An antibody facing S-adenosylmethionine tRNA ribosyltransferase from Salinisphaera had a mixed chemical problem to solve. The helices and loops at this site put acidic, basic and hydrophobic side chains close together, and burying a charge without a partner is costly. Nothing here was measured: the structures and outcomes all came from computational prediction.

The target, possibly a single domain of the protein: MSTAFDTDSAHARERIAATIDRLLTRRGPGKTICPSEVARQLAADEGVAEPEQWRALMPAVRRVAGERAAAGDLVITQRGEPVDSATARGPVRIARAKRP

The starting Fv: VH: EVQLQQSGPELVKPGASVKISCKTSGYTFTDGYMYWVKQSLGKSLEWIGGNAFLFDTTTYKQFFKGKATLTVDKSSSTAYMELRSLTSEDSAVYYCARFDTTGPEGNVFWGQGTSVTVSS VL: DIVMTQSQKFMSTSVGDRVSVTCKSSQNVNEFLAWYQQKPGQSPKALIYSANTRLSGVPDHFTGSGSGTDFTLTISNVQSADLAEYFCQQHNSRPKTFGGGTKLEIK

Numbering runs sequentially along each chain, with no antibody scheme. Binder residues carry VH or VL, and unprefixed residues belong to the target.

Round 1 combined VH p.Tyr33Phe in CDR-H1 with VH p.Phe53Ile in CDR-H2. The starting design had no reliable placement, so neither old residue had assignable contacts. With these substitutions, predicted association seemed to deteriorate. The variant also lacked a dependable pose, leaving no structural explanation, and the start remained the current lead.

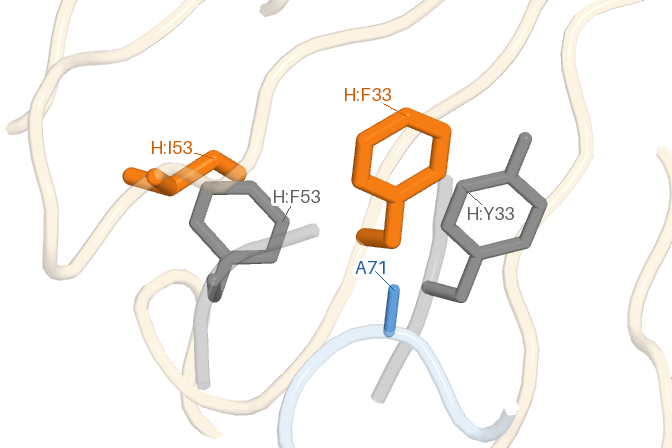
VH p.Tyr33Phe and p.Phe53Ile near Ala71, with the old binder laid onto the new pose; old side chains are gray, new ones orange and target residues blue. Each close-up shows one of several predicted models, with close polar atoms joined by dashes; the discussion ignores those that don't recur across predictions.

Round 2 tried VH p.Asp56Ile and, in CDR-L2, VL p.Asn52Asp, again with no earlier contacts to go on. The modelled interaction benefited, and both were kept. A pose emerged in which VH Ile56 grazed Thr3 and Ala4, while VL Asp52 lay near Arg26. A hydrophobic group by the target's N-terminal loop and an acid by an arginine both made chemical sense, though such light contacts could not apportion the credit.

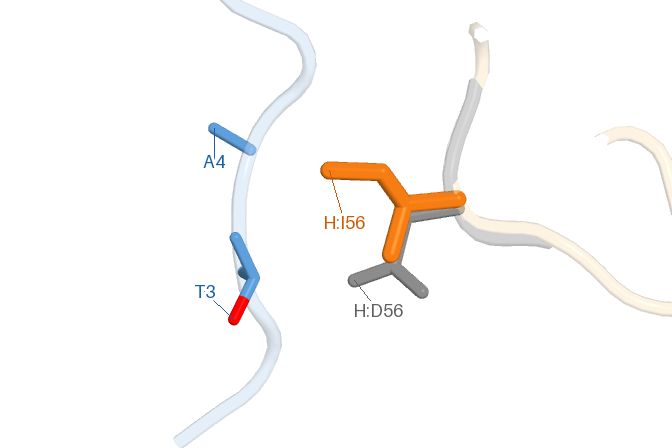
VH p.Asp56Ile beside Thr3 and Ala4.

Round 3 brought VH p.Tyr33Gln, VH p.Phe53Asn and, in CDR-L3, VL p.Arg94Ala. VH Tyr33 had rested on Glu46 and Gly47, VH Phe53 had a backbone hydrogen bond with Glu46, and VL Arg94 had a salt bridge to Glu50. Against the current lead, predicted binding was judged far worse. The model could no longer place the binder reliably, perhaps because two rings and a charge pair had gone at once.

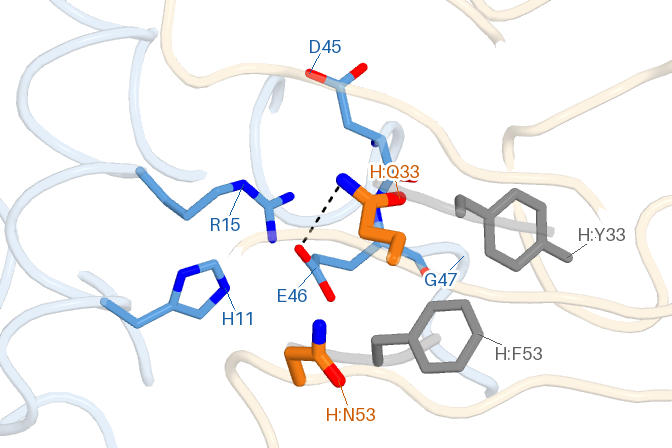
VH p.Tyr33Gln and p.Phe53Asn with His11, Arg15, Asp45, Glu46 and Gly47.

Round 4 paired VH p.Thr57Ile with VL p.His91Phe. VH Thr57 had only brushed Val48, as VL His91 had Ala44 and Ala49. Predicted association seemed to improve, and this became the current lead. VL Phe91 packed against Ala44, whose methyl group plausibly suited a nonpolar ring, while VH Ile57 had no persistent contact. Backbone hydrogen bonds also appeared from VH Thr30 to His11 and from VL Ser50 to Arg26, so the gain may have been distributed.

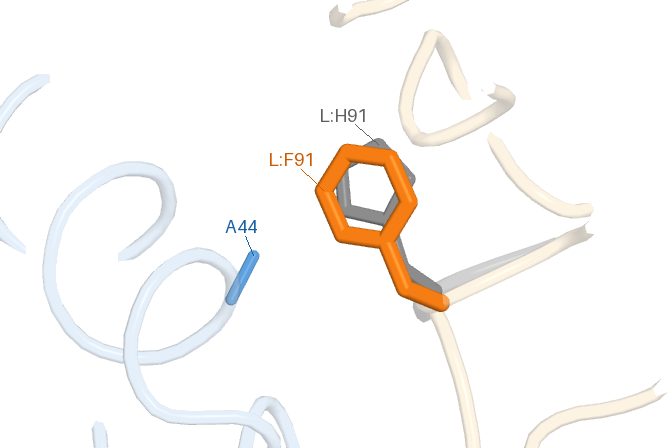
VL p.His91Phe next to Ala44.

Round 5 introduced VH p.Gly103Lys and VH p.Gly106Arg in CDR-H3, where both glycines had skimmed Arg22. The computed interaction suffered, and the pair was dropped. VH Arg106 formed a salt bridge with Asp45 but also pressed against the like-charged Arg22, which VH Lys103 just reached. The VH Thr30 bond to His11 disappeared. Repulsion or lost loop flexibility may have outweighed the new ion pair.

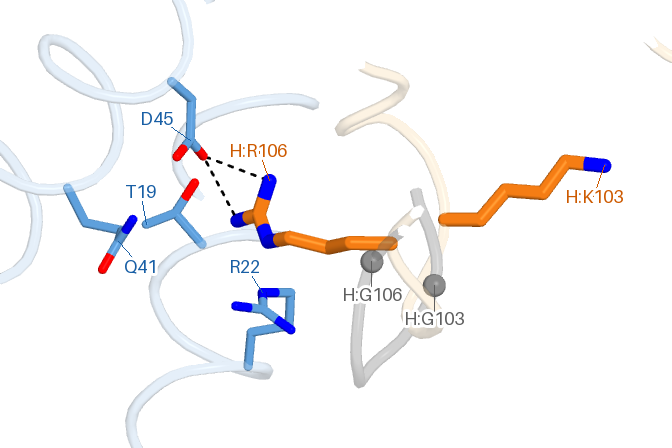
VH p.Gly106Arg and p.Gly103Lys with Thr19, Arg22, Gln41 and Asp45.

Round 6 tested VH p.Leu54Gln and VL p.Phe32Asn. VH Leu54 had nestled against Ala12, Leu42 and Glu46, with a backbone hydrogen bond to the last, and VL Phe32 in CDR-L1 had covered Arg40, Gln41 and Ala44. Modelled binding was judged far worse than the current lead's. No trustworthy pose survived, suggesting that amides could not replace hydrophobic packing at one or both positions.

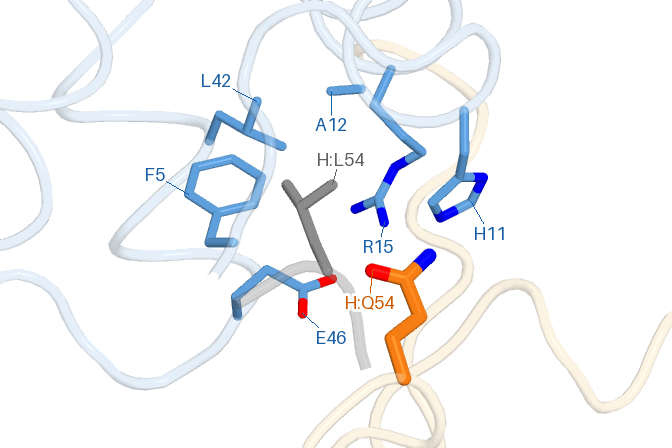
VH p.Leu54Gln laid onto the earlier pose, with Phe5, His11, Ala12, Arg15, Leu42 and Glu46.

Round 7 made VH p.Phe55Leu and VH p.Gly103Pro. VH Phe55 had sat among Phe5, Ala43, Glu46, Val48, Gln53 and Leu57, whereas VH Gly103 had merely brushed Arg22. Predicted association seemed to deteriorate, so neither was kept. VH Leu55 retained Phe5, Val48 and Leu57 but lost the rest, probably filling this pocket less well. VH Pro103 still grazed Arg22, though it may have constrained the loop.

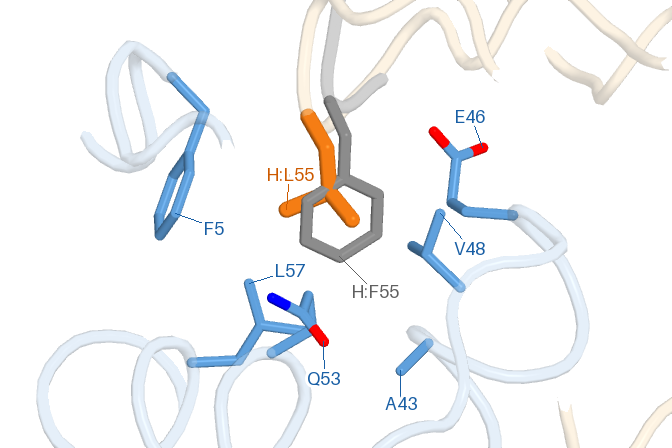
VH p.Phe55Leu among Phe5, Ala43, Glu46, Val48, Gln53 and Leu57.

Round 8 combined VH p.Asp31Asn, VH p.Ile56Phe and the framework substitution VL p.Tyr49Leu. VH Asp31 had lightly touched His11 and Arg15, VH Ile56 had leaned on Phe5, and VL Tyr49 had packed and hydrogen-bonded with Asp45. The modelled interaction suffered, and the current lead stood. VH Asn31 bonded to His11 and VH Phe56 extended to Ala4, but VL Leu49, lacking a hydroxyl, let go of Asp45. That loss was the most visible suspect.

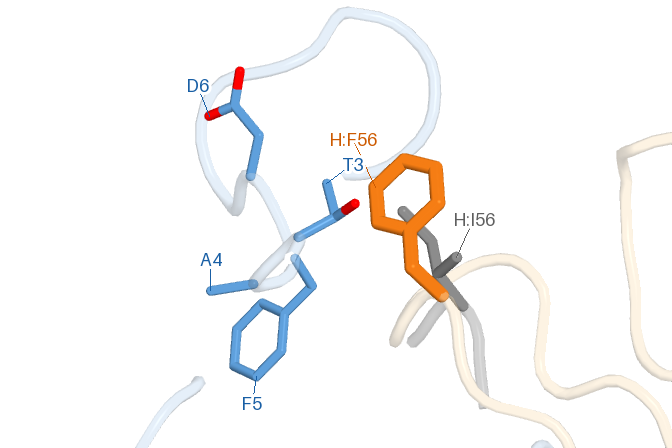
VH p.Ile56Phe with Thr3, Ala4, Phe5 and Asp6.

Round 9 tried VH p.Gly32Asp and VH p.Phe55Tyr. VH Gly32 had lain at the edge of Arg15 and Glu46, and VH Phe55 had occupied its pocket. Predicted binding was judged far worse, and the variant was discarded. Without a reliable pose the cause stayed uncertain: a new acid near Glu46 or a hydroxyl in a largely hydrophobic pocket could each have been costly.

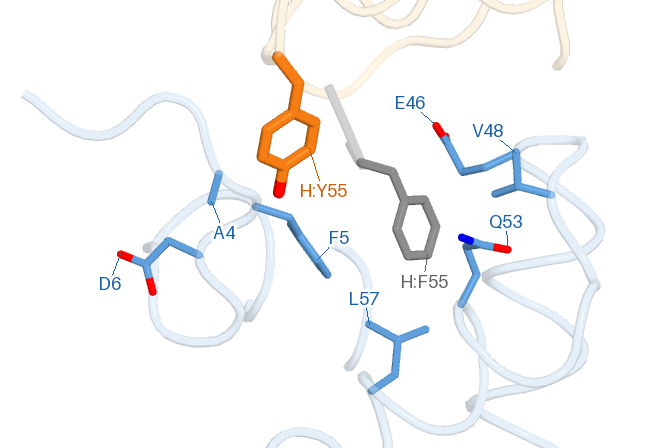
VH p.Phe55Tyr laid onto the earlier pose, with Ala4, Phe5, Asp6, Glu46, Val48, Gln53 and Leu57.

Round 10 paired VH p.Ile56Tyr with VL p.Asp52Thr. VH Ile56 had packed against Phe5, and VL Asp52 had formed a salt bridge with Arg26. Predicted association seemed to hold, and the current lead was retained. VH Tyr56 spread across Thr3, Ala4 and Phe5, while VL Thr52 made no lasting contact. Either extra packing offset the lost bridge, or neither mattered much.

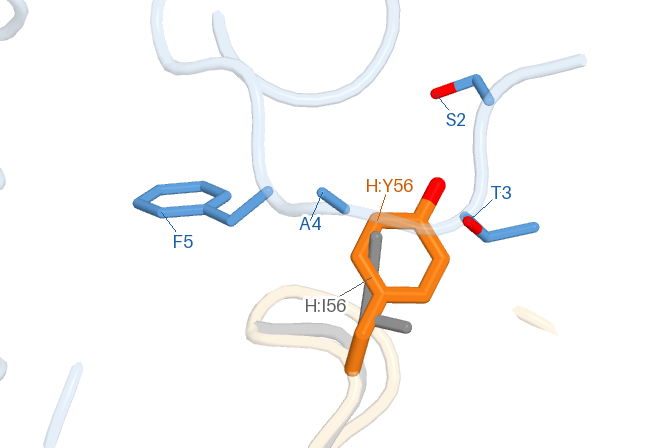
VH p.Ile56Tyr alongside Ser2, Thr3, Ala4 and Phe5.

Round 11 brought VH p.Tyr33Ala, VH p.Ala52Ser and VH p.Asp100Val. VH Tyr33 had lain against Glu46 and Gly47, VH Ala52 against Glu46, and VH Asp100 had no regular partner. The computed interaction benefited, and all three entered the current lead. VH Ala33 packed on Glu46 and made a backbone hydrogen bond with it, and VH Ser52 also hydrogen-bonded to it. Removing the ring may have let this glutamate settle among donors, although glutamine at VH 33 had not helped in its own combination. VH Val100 found no steady contact, so any contribution was probably indirect. Elsewhere, VH Ile56 gained Ala4, and Arg26 traded its bonds with VL Ser50 and VL Asp52 for packing with VL Thr53.

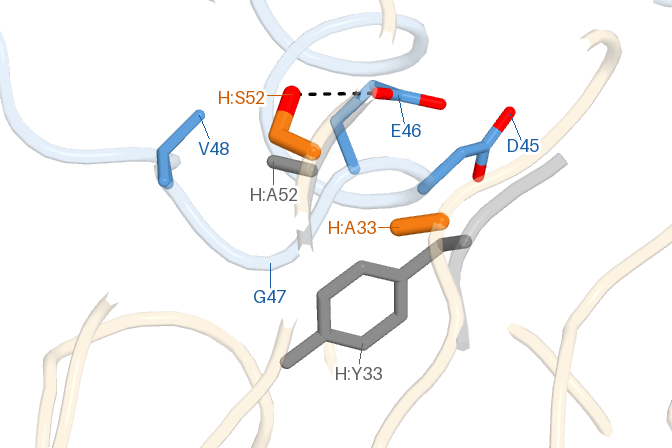
VH p.Tyr33Ala and p.Ala52Ser with Asp45, Glu46, Gly47 and Val48.

Round 12 tested VH p.Thr30Pro and VH p.Phe55Ile, replacing the backbone bonding partner of His11 and the ring in the pocket. Against the current lead, predicted binding was judged worse. The pose shifted: VH Pro30, which has no backbone NH, left His11, and VH Ile55 gained Thr3 but lost Ala43, Gln53 and Leu57. New bonds to Asp6, Arg15 and Gln41 apparently did not repay this, or the lost grip of VH Ala33 on Glu46.

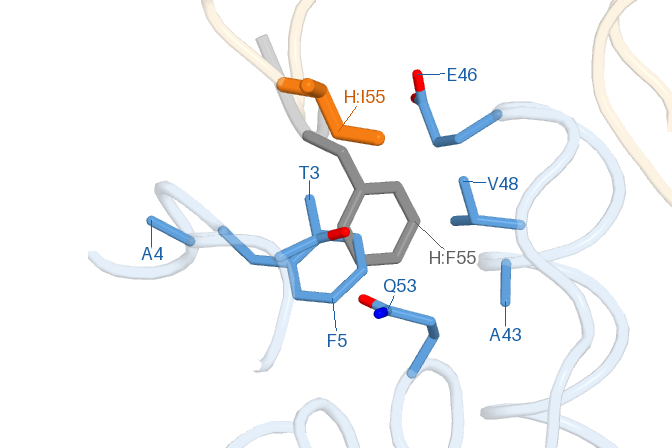
VH p.Phe55Ile with Thr3, Ala4, Phe5, Ala43, Glu46, Val48 and Gln53.

Round 13 made VH p.Phe99Ala and VL p.Arg94Asn. VH Phe99 had packed against Arg22 and Asp45, while VL Arg94 had lain along Val48, paired with Glu50 and hydrogen-bonded to Gln53. Predicted association seemed to deteriorate, and both were dropped. VH Ala99 hardly reached Asp45, and VL Asn94 bonded only to the Gly47 backbone. VH Thr101 picked up Arg22 and Asp45, but evidently could not make up for the shortened side chains.

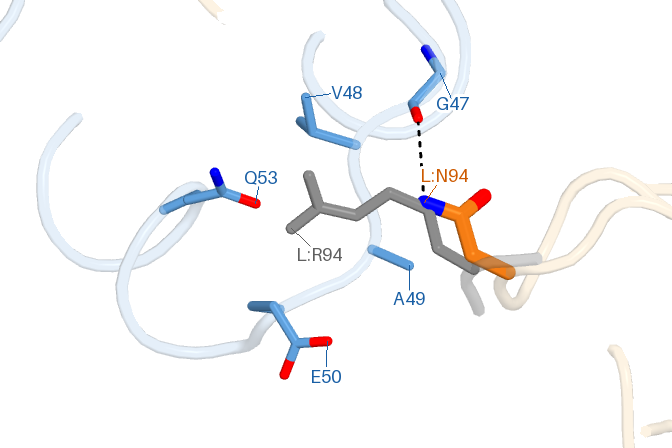
VL p.Arg94Asn with Gly47, Val48, Ala49, Glu50 and Gln53.

Round 14 combined VH p.Pro104Asp, VL p.Ser50Tyr and VL p.Asn92Ile. VH Pro104 had skimmed Arg22 and Thr25, VL Ser50 had hydrogen-bonded to Gln41, and VL Asn92 had brushed Ala49 and Glu50. The modelled interaction suffered, leaving the current lead in place. VL Ile92 changed little, and VL Tyr50 packed on Arg26 and Gln41 and bonded to Asp45. However, VH Asp104 approached the like-charged Asp21, and hydrogen bonds to His11 and Glu46 vanished, suggesting repulsion or disturbed seating.

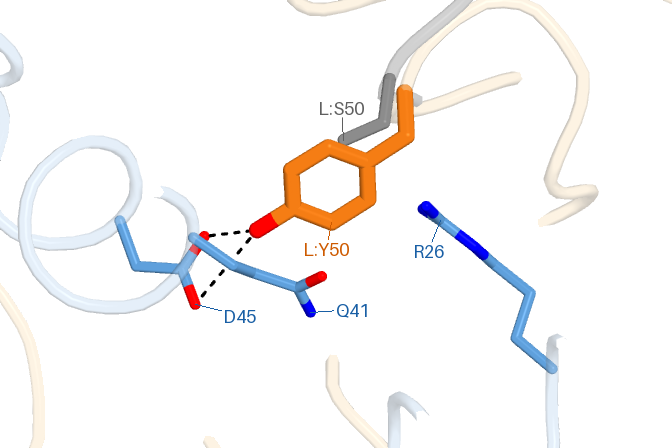
VL p.Ser50Tyr with Arg26, Gln41 and Asp45.

Round 15 tried VH p.Asp31Asn, VH p.Phe99Asp and VL p.Ser50Lys. The old residues had, respectively, hydrogen-bonded to His11, packed against Arg22 and Asp45, and bonded to Gln41. Predicted binding was judged far worse, and none was kept. VH Asn31 moved to Arg15, VH Asp99 only grazed Ala44 and Asp45, and VL Lys50 kept Gln41 but sat near Arg26. Lost packing and poorly matched charges probably compounded each other.

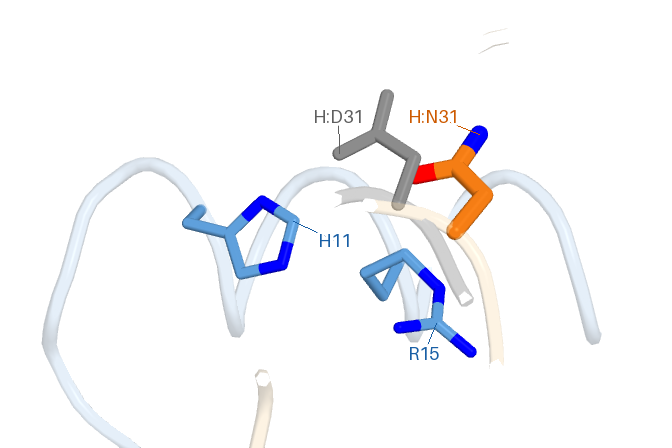
VH p.Asp31Asn with His11 and Arg15.

Round 16 paired VH p.Phe55Trp with VH p.Phe99Asn, replacing the rings in the pocket and against Arg22 and Asp45. Predicted association seemed to deteriorate. VH Trp55 kept the pocket contacts and added Leu42, while VH Asn99 exchanged its packing for a hydrogen bond to the Asp45 backbone. The missing ring at VH 99 was a likely cost, though contacts with His11 and Val48 also slipped elsewhere, and tryptophan was never tested alone.

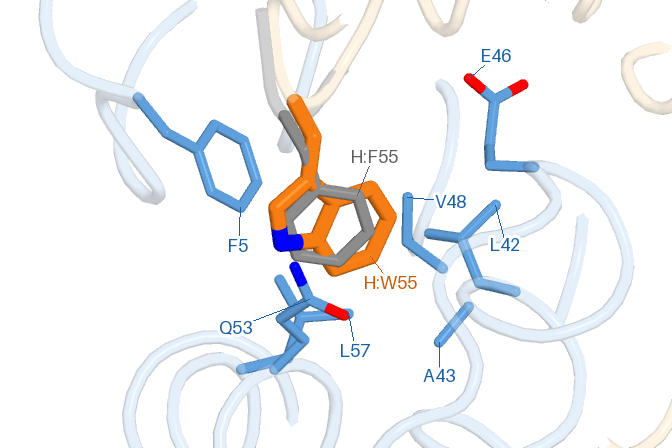
VH p.Phe55Trp among Phe5, Leu42, Ala43, Glu46, Val48, Gln53 and Leu57.

The best design overall came from round 11, with a confidently modelled interface and far better predicted binding than the start. It carried VH p.Tyr33Ala, p.Ala52Ser, p.Asp56Ile, p.Thr57Ile and p.Asp100Val, plus VL p.Asn52Asp and p.His91Phe.

Its sequence: VH: EVQLQQSGPELVKPGASVKISCKTSGYTFTDGAMYWVKQSLGKSLEWIGGNSFLFIITTYKQFFKGKATLTVDKSSSTAYMELRSLTSEDSAVYYCARFVTTGPEGNVFWGQGTSVTVSS VL: DIVMTQSQKFMSTSVGDRVSVTCKSSQNVNEFLAWYQQKPGQSPKALIYSADTRLSGVPDHFTGSGSGTDFTLTISNVQSADLAEYFCQQFNSRPKTFGGGTKLEIK

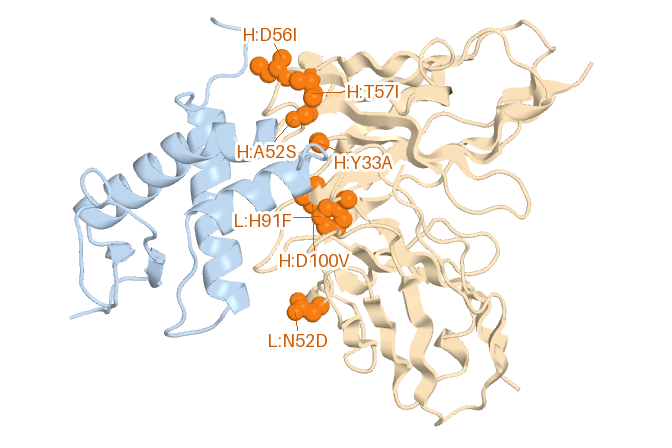
The final complex, with the target pale blue, the binder pale orange and side chains differing from the start as orange spheres.

Since substitutions always came in groups, the preferences remained inferences. The predictions favored a hydrophobic CDR-H2: VH Phe55 in the pocket lined by Phe5, Val48 and Leu57, VH Leu54 against Ala12 and Leu42, and isoleucines at VH 56 and 57 on the N-terminal loop and Val48. Beside these, Glu46 was best served by small hydrogen-bonding partners, VH Ala33 through its backbone and VH Ser52, while VH Thr30 and VH Asp31 held His11.

They also favored aromatic rings on the helical surface: VH Phe99 at Arg22 and Asp45, VL Phe32 and VL Phe91 around Ala44, and VL Tyr49 with its hydroxyl available to Asp45. Small polar VL Ser50 and VL Thr53 suited Gln41 and Arg26, and the long, positive VL Arg94 suited Glu50. They disfavored variants that shrank these rings, made the hydrophobic anchors polar, put cations near Arg22 or Arg26, or put acids near Asp21, Asp45 or Glu46.